Student: The target is proteasome assembly chaperone 3 from Ostreococcus: MFPPRSGACACEIASVHTEFLITEYTDRVLVVATQIGKLGTVYHLRRDVPGELSLQRADADALADDEGLARCETLIGRRDDATLDACARRIGEVLFARGLEKPIVCALGLRSGCGLEAKRAVASTAIERASELLGIAQ

The starting nanobody, numbered sequentially, is: QVQLVEYGGGSVQAGGYLRLSCVASGSISGINLMGWYRQAPGKERELVASILGEEYTYYADSVKGRFTISRDNAKNTVYLQMNSLKPEDTAVYYCAALVLGRGLSEYWGQGTQVTVSS

The two are predicted to dock like this:
Amino acid sequence: MFPPRSGACACEIASVHTEFLITEYTDRVLVVATQIGKLGTVYHLRRDVPGELSLQRADADALADDEGLARCETLIGRRDDATLDACARRIGEVLFARGLEKPIVCALGLRSGCGLEAKRAVASTAIERASELLGIAQ
Amino acid sequence: QVQLVEYGGGSVQAGGYLRLSCVASGSISGINLMGWYRQAPGKERELVASILGEEYTYYADSVKGRFTISRDNAKNTVYLQMNSLKPEDTAVYYCAALVLGRGLSEYWGQGTQVTVSS
């Protein structure tokens, strides 16, 4: 068996050198994005099972926004950084919507000055690089 | 450059235990994913366990609950504690490191033989 498929890239996001590592294990995917050369906060992202969300007795407007919803748990690091949490959730939501069945371990080591627009760019880059490695489109 | 050297292989009876060590020479700075792979005769190399940073560990289903990966960064060493060994665990065990920094660098040790007798 060949070692897990892995891909890496680097780019500038908001003029900050940012490195990405994507690794596919048998039963999960590892996504790393770092500006500081460290893991930062590590999240576990699970695909929310859409068929278990019944609209029969629930507020339909609240459930309409749950397509591709990722369940997000912090494994390592800070638990009080809402915009970083949102960055991780976005990565999971898009990849699950594109058909990824495996859970994701997502490590985000971003600079303290990384603003919301930069975090969105980090998420977009991670999504596209992971999609390329995993062979999932859209 | 990083060089990896495995220690601790050998022969043991089924049900026994071994502890493998992987000593890295040279500086591993930045993000690294270190792990153990094994290759049995006539089979493809397979991932056994990996550790990202100091805390996130991954195990193949075949070894969960029996093997434990850990690391000691002060000694630049990654360990694989192998308990409840089975004949099916017989293989050459390789240490590997994926190091992120100006691209992805992949390093492998030369391997150490583990033989488990019935």

Tutor: All structures and binding effects here are computed, and only experiments could confirm them.

Student: What happens with the binder mutations Leu33 to His in CDR1 and Tyr56 to Val in CDR2?

Tutor: Computed binding holds about level, so neither is kept. His33 gains a hydrogen bond to target Tyr25. Val56 loses tyrosine's bond to target Arg28 and only grazes the nonpolar patch around Val105. Gain and loss may cancel.

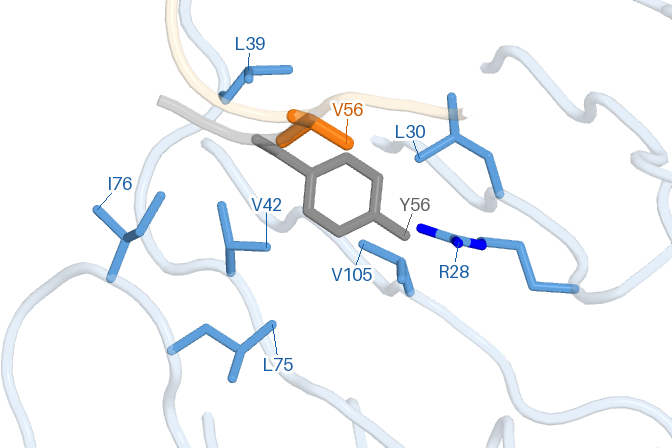
Tyr56 to Val near target Arg28 and Val105, with the old side chain gray, the new one orange and target residues blue. In every panel, a dashed line is a polar contact in that particular model; a bond that most other predictions lack is treated as absent in the text.

Student: And Tyr58 to Arg, in CDR2?

Tutor: Computed binding goes down sharply, with no reliable docking. Tyr58 lies against target Tyr25, Asp27 and Arg28 and hydrogen-bonds to Asp27. Arginine probably misses that ring packing and may repel Arg28.

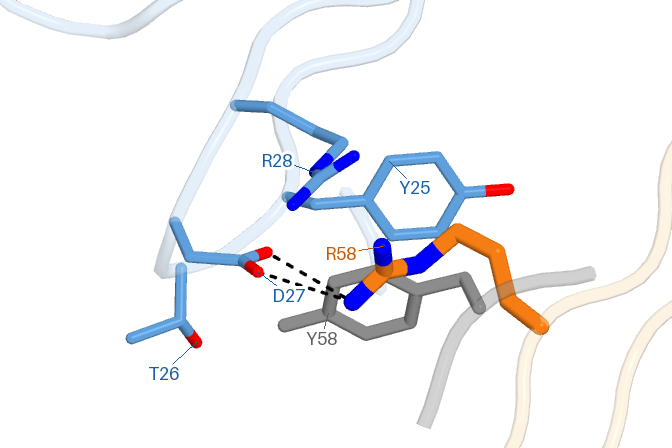
Tyr58 to Arg beside target Tyr25, Asp27 and Arg28.

Student: What about Leu33 to Ile with Ser50 to Asp, in CDR2?

Tutor: Computed binding goes up, making this the best design so far. Ile33, like leucine, only brushes the target. Asp50 keeps serine's hydrogen bond to target Tyr25 and adds packing against it. Nearby, binder Thr57 gains a backbone bond to target Arg28, and Tyr58 switches its bond from Asp27 to Thr26. Neither mutation can be credited alone.

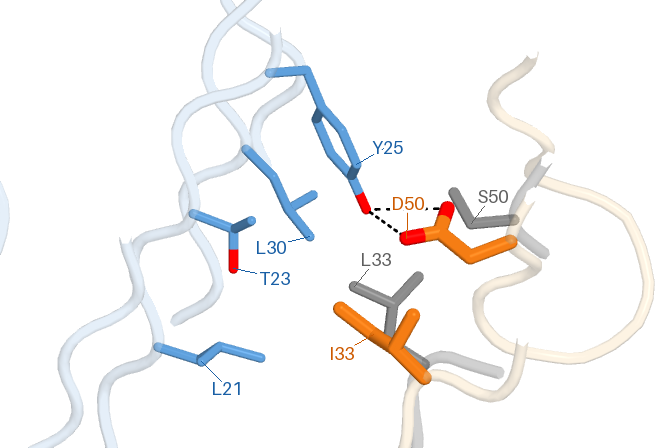
Leu33 to Ile and Ser50 to Asp near target Leu21, Thr23, Tyr25 and Leu30.

Student: Building on that, Tyr58 to Trp with Arg102 to His, in CDR3?

Tutor: There is little change in computed binding, and both are dropped. Trp58 still covers target Tyr25 and bonds to Asp27 instead of Thr26, though binder Thr57 loses its backbone bond. Either residue at 102 just skims target Glu19. Another aromatic seems acceptable at 58.

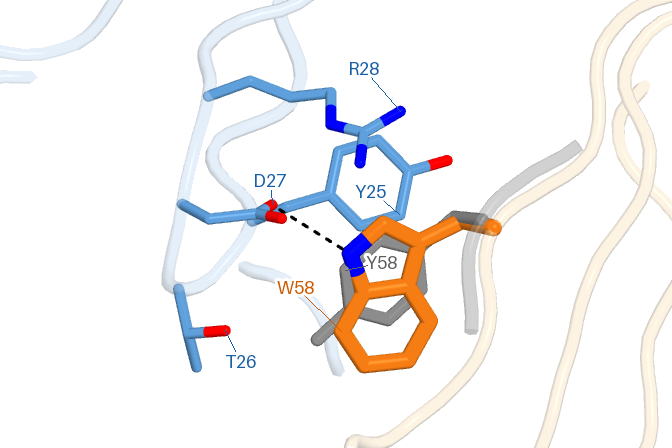
Tyr58 to Trp beside target Tyr25, Thr26, Asp27 and Arg28.

Student: How does Leu104 to Val, in CDR3, fare?

Tutor: It sends computed binding far down, leaving no dependable placement. Leu104 rests on target Ala8 and Leu21. Valine is also nonpolar, but may be too short or branch too near the backbone.

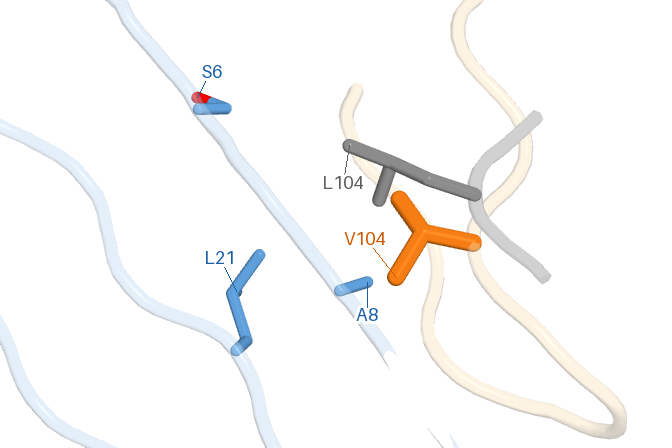
Leu104 to Val near target Ala8 and Leu21.

Student: And Ile31 to Thr, in CDR1, with Leu104 to Gly?

Tutor: Computed binding goes down. Thr31 exchanges packing on target Gly37, Lys38 and Leu39 for a hydrogen bond to the Gly37 backbone, while Gly104 leaves target Leu21. Lost nonpolar contact is a likely cause. Since this variant still docks, length alone cannot explain the Val104 result.

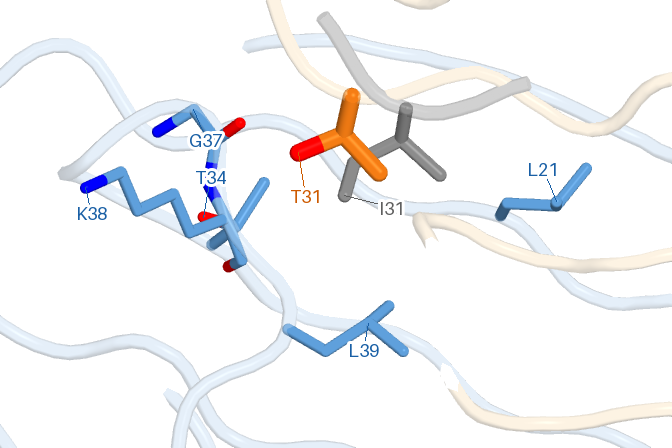
Ile31 to Thr beside target Gly37, Lys38 and Leu39.

Student: What does Tyr56 to Phe do?

Tutor: Computed binding goes up substantially, and this becomes the best design so far. Without the hydroxyl, the bond to target Arg28 disappears, and the ring shifts from Val105 onto Leu39, Val42 and Ile76. This greasy patch appears to reward nonpolar packing more than a hydrogen bond at its edge.

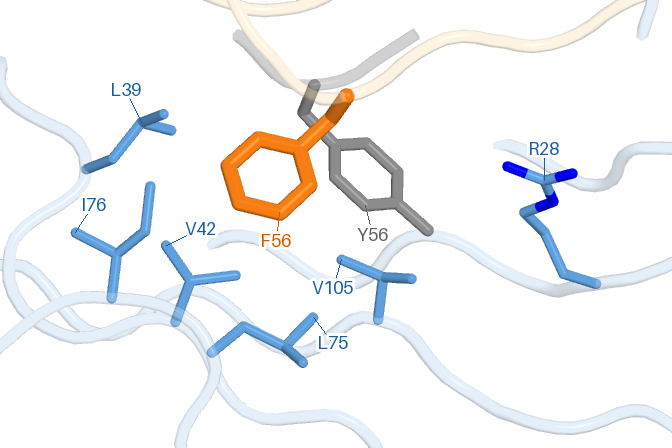
Tyr56 to Phe among target Arg28, Leu39, Val42, Ile76 and Val105.

Student: Then Ile33 to Pro?

Tutor: Down goes computed binding, by a wide margin. Pro33 presses on target Leu21, which isoleucine only brushed, but binder Leu104 loses its hold there. Proline's constrained backbone may also distort the end of CDR1.

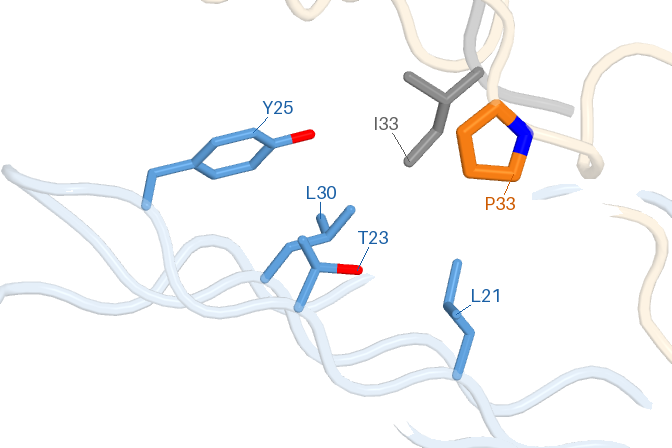
Ile33 to Pro near target Leu21, Thr23, Tyr25 and Leu30.

Student: What about Phe56 to Leu with Gly103 to His, in CDR3?

Tutor: Together they bring computed binding up and give the best design so far. Leu56 settles against target Val42 and Val105, and His103 lightly meets Ala8, where glycine had no lasting contact. Binder Ile33 now reaches target Leu21, and binder Arg102 reaches His17. The gain could come from either loop.

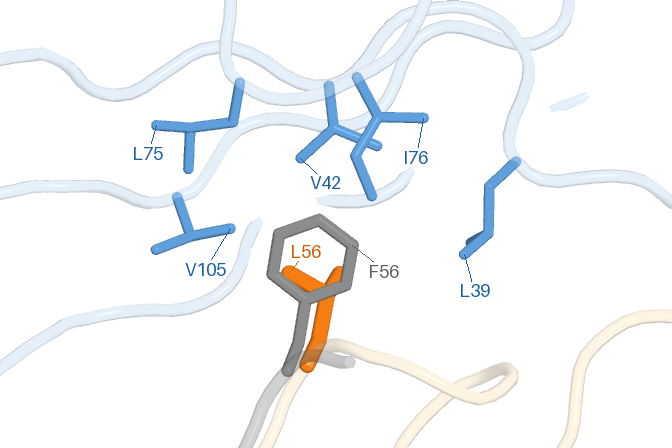
Phe56 to Leu among target Leu39, Val42, Ile76 and Val105.

Student: With those in place, Leu56 to Tyr?

Tutor: Computed binding goes down steeply. Tyrosine gives up leucine's packing and finds no stable partner, while binder Glu55 and Arg102 lose target Ile76 and His17. The hydroxyl again seems poorly suited to this patch.

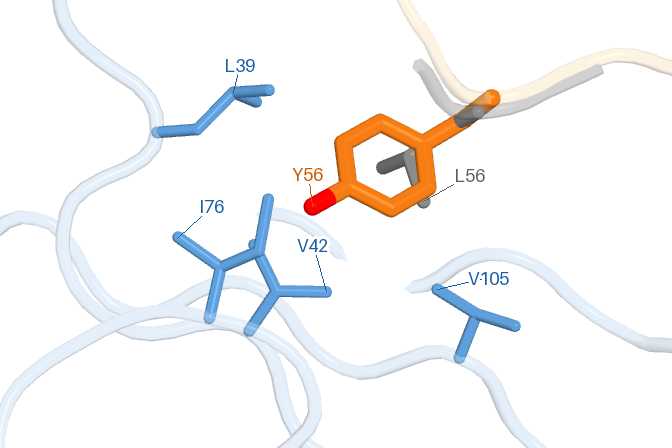
Leu56 to Tyr near target Val42, Ile76 and Val105.

Student: And Ile31 to Val with Leu56 to Val?

Tutor: Computed binding stays much the same, so the pair is not adopted. Val31 keeps target Lys38 and Leu39 and swaps Gly37 for Thr34. Val56 touches its patch more loosely. Smaller nonpolar side chains appear tolerable in this combination.

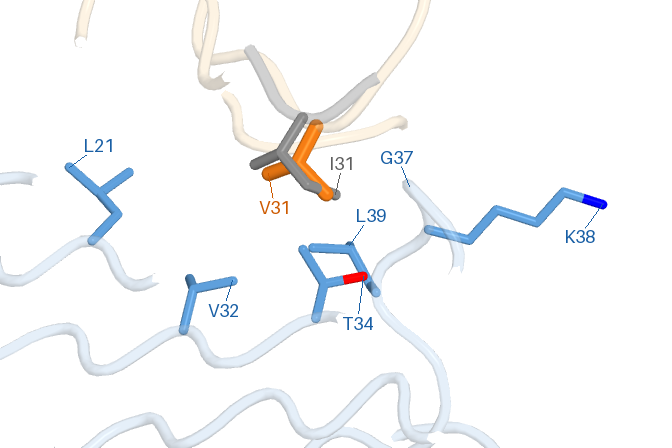
Ile31 to Val near target Thr34, Gly37, Lys38 and Leu39.

Student: How about Ile31 to Lys with Gly101 to Asp, in CDR3?

Tutor: They take computed binding far down, and no credible complex emerges. Lys31 would bring positive charge toward target Lys38, where isoleucine packed. Asp101 would put negative charge near target Glu19, which glycine skirted. Either repulsion could be responsible.

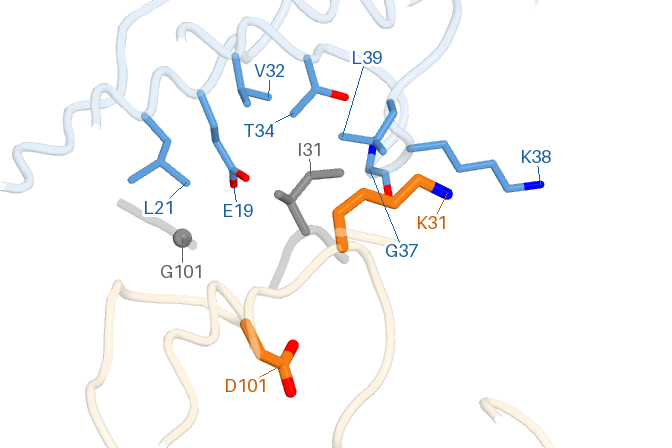
Ile31 to Lys and Gly101 to Asp, overlaid on the earlier design's pose, near target Glu19 and Lys38.

Student: What of Tyr58 to Lys with Gly101 to Val?

Tutor: Computed binding goes down heavily. Lys58 forms a salt bridge with target Asp27, but loses the Thr26 bond and sits near positive Arg28. Val101 loses glycine's light contacts, and binder Ile31 slips off target Gly37 and Leu39. The salt bridge apparently cannot offset these changes.

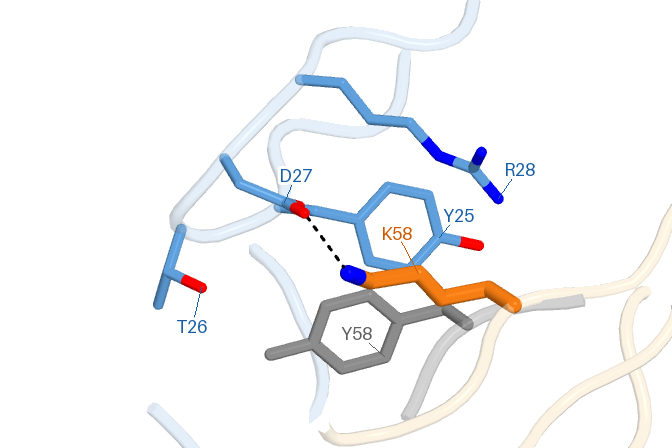
Tyr58 to Lys beside target Tyr25, Thr26, Asp27 and Arg28.

Student: And Gly53 to Asp in CDR2, with Val99 to Arg in CDR3?

Tutor: With these, computed binding goes down. Asp53 lies against target Leu39, which glycine hardly reached, and binder Leu56 loses target Val105. Neither residue at 99 holds a target contact. A charge against leucine may be costly, though Arg99 could act indirectly.

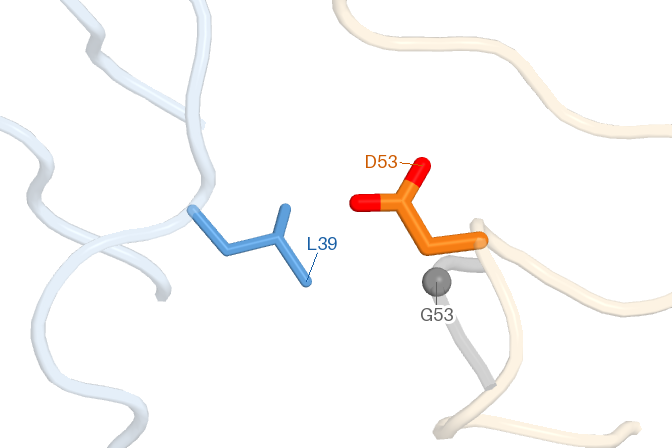
Gly53 to Asp beside target Leu39.

Student: What comes of Leu100 to Gln with Gly101 to Lys?

Tutor: Computed binding goes a long way down. In CDR3, Leu100 spans target Glu19, Phe20 and Leu21, whereas polar Gln100 moves to Ala8. Lys101 finds no lasting partner, and binder Ile31 loses target Gly37 and Leu39, suggesting a wider shift.

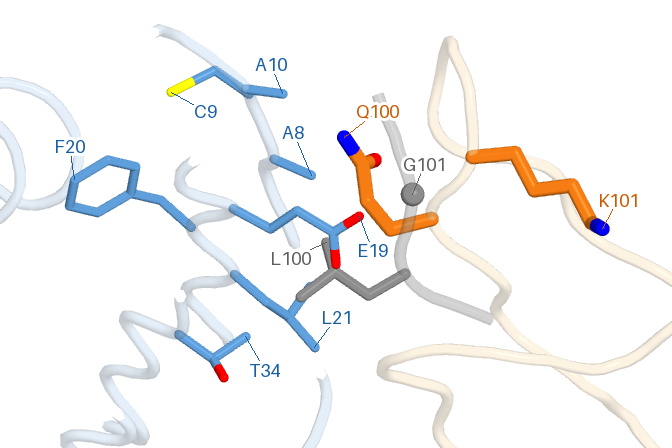
Leu100 to Gln and Gly101 to Lys near target Ala8, Glu19, Phe20 and Leu21.

Student: And Gly101 to Lys alone?

Tutor: Computed binding goes down, though less than with Gln100, so that mutation probably adds its own cost. Lys101 only grazes target Glu19 despite their opposite charges, and binder Leu100 loses target Phe20 and Leu21. Glycine's small size or flexibility may let the loop lie close.

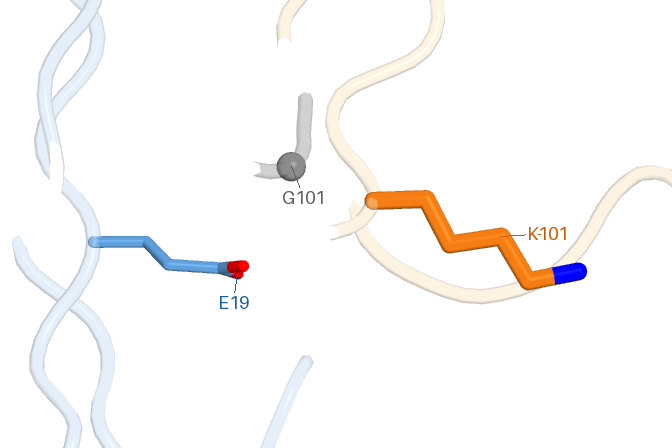
Gly101 to Lys near target Glu19.

Student: What about Ile31 to Leu with Asp50 to Lys?

Tutor: Computed binding goes down drastically, without a trustworthy docking. Leu31 changes the shape that fitted target Gly37, Lys38 and Leu39. Lys50 puts a long positive chain where aspartate bonded to target Tyr25. That is the bigger chemical change, but the effects cannot be separated.

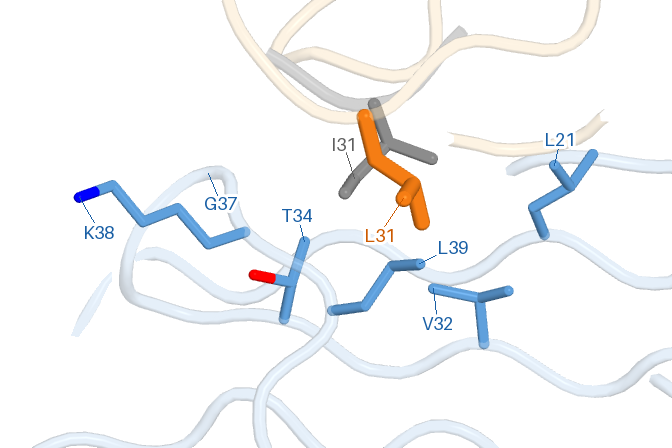
Ile31 to Leu, overlaid on the earlier design's pose, near target Gly37, Lys38 and Leu39.

Student: And Asp50 to Ser with Leu56 to Tyr?

Tutor: The pair pushes computed binding far down. Ser50 keeps the bond to target Tyr25 but not the packing. Tyr56 bonds to target Arg28 and keeps Val105, but leaves Val42. Binder Thr57 loses its backbone bond, and framework Lys64 its salt bridge to target Asp27. Tyr56 alone already causes a large drop, so serine's share is unclear.

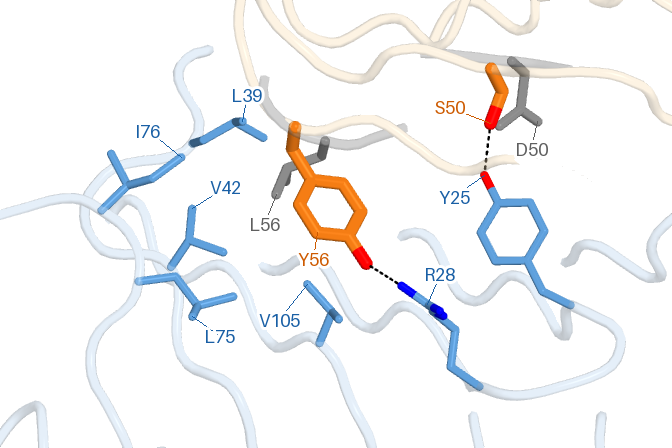
Leu56 to Tyr and Asp50 to Ser near target Tyr25, Arg28, Val42 and Val105.

Student: Which design comes out best overall?

Tutor: The one carrying Leu33 to Ile, Ser50 to Asp, Tyr56 to Leu and Gly103 to His, with computed binding far above the start: QVQLVEYGGGSVQAGGYLRLSCVASGSISGINIMGWYRQAPGKERELVADILGEELTYYADSVKGRFTISRDNAKNTVYLQMNSLKPEDTAVYYCAALVLGRHLSEYWGQGTQVTVSS

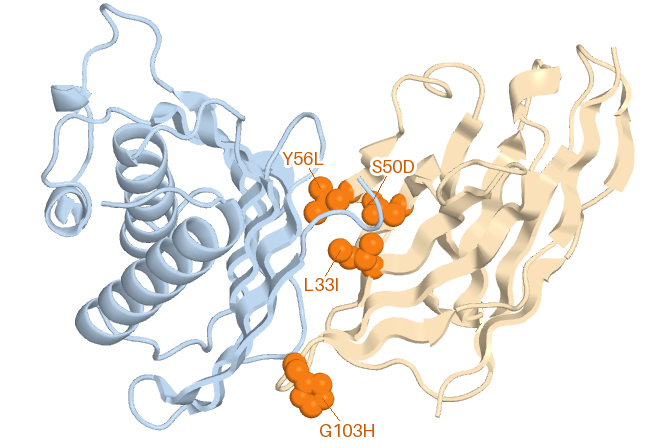
The final complex, with the target pale blue, the binder pale orange and side chains that differ from the start as orange spheres.

Student: So what does this target want from a binder?

Tutor: The predictions favor nonpolar packing supported by a few polar contacts. The clearest preference is for Leu or Phe at binder position 56, against the patch around target Val42. They also favor Leu100 and Leu104 around target Leu21, Gly101 in that same loop, and Ile or Val at 31, against target Lys38 and Leu39. Target Tyr25 suits an aromatic at 58 and a short hydrogen-bonding residue at 50. Asp50 with Ile33, and His103 with Leu56, help as pairs, with individual contributions unknown.

Avoid Tyr56, Pro33, Val104, Arg58 and Lys101, each of which lowers computed binding alone. Charges at 31 or 53, lysine at 50 or 58, and glutamine at 100 also look unfavorable, though they appear only alongside other mutations.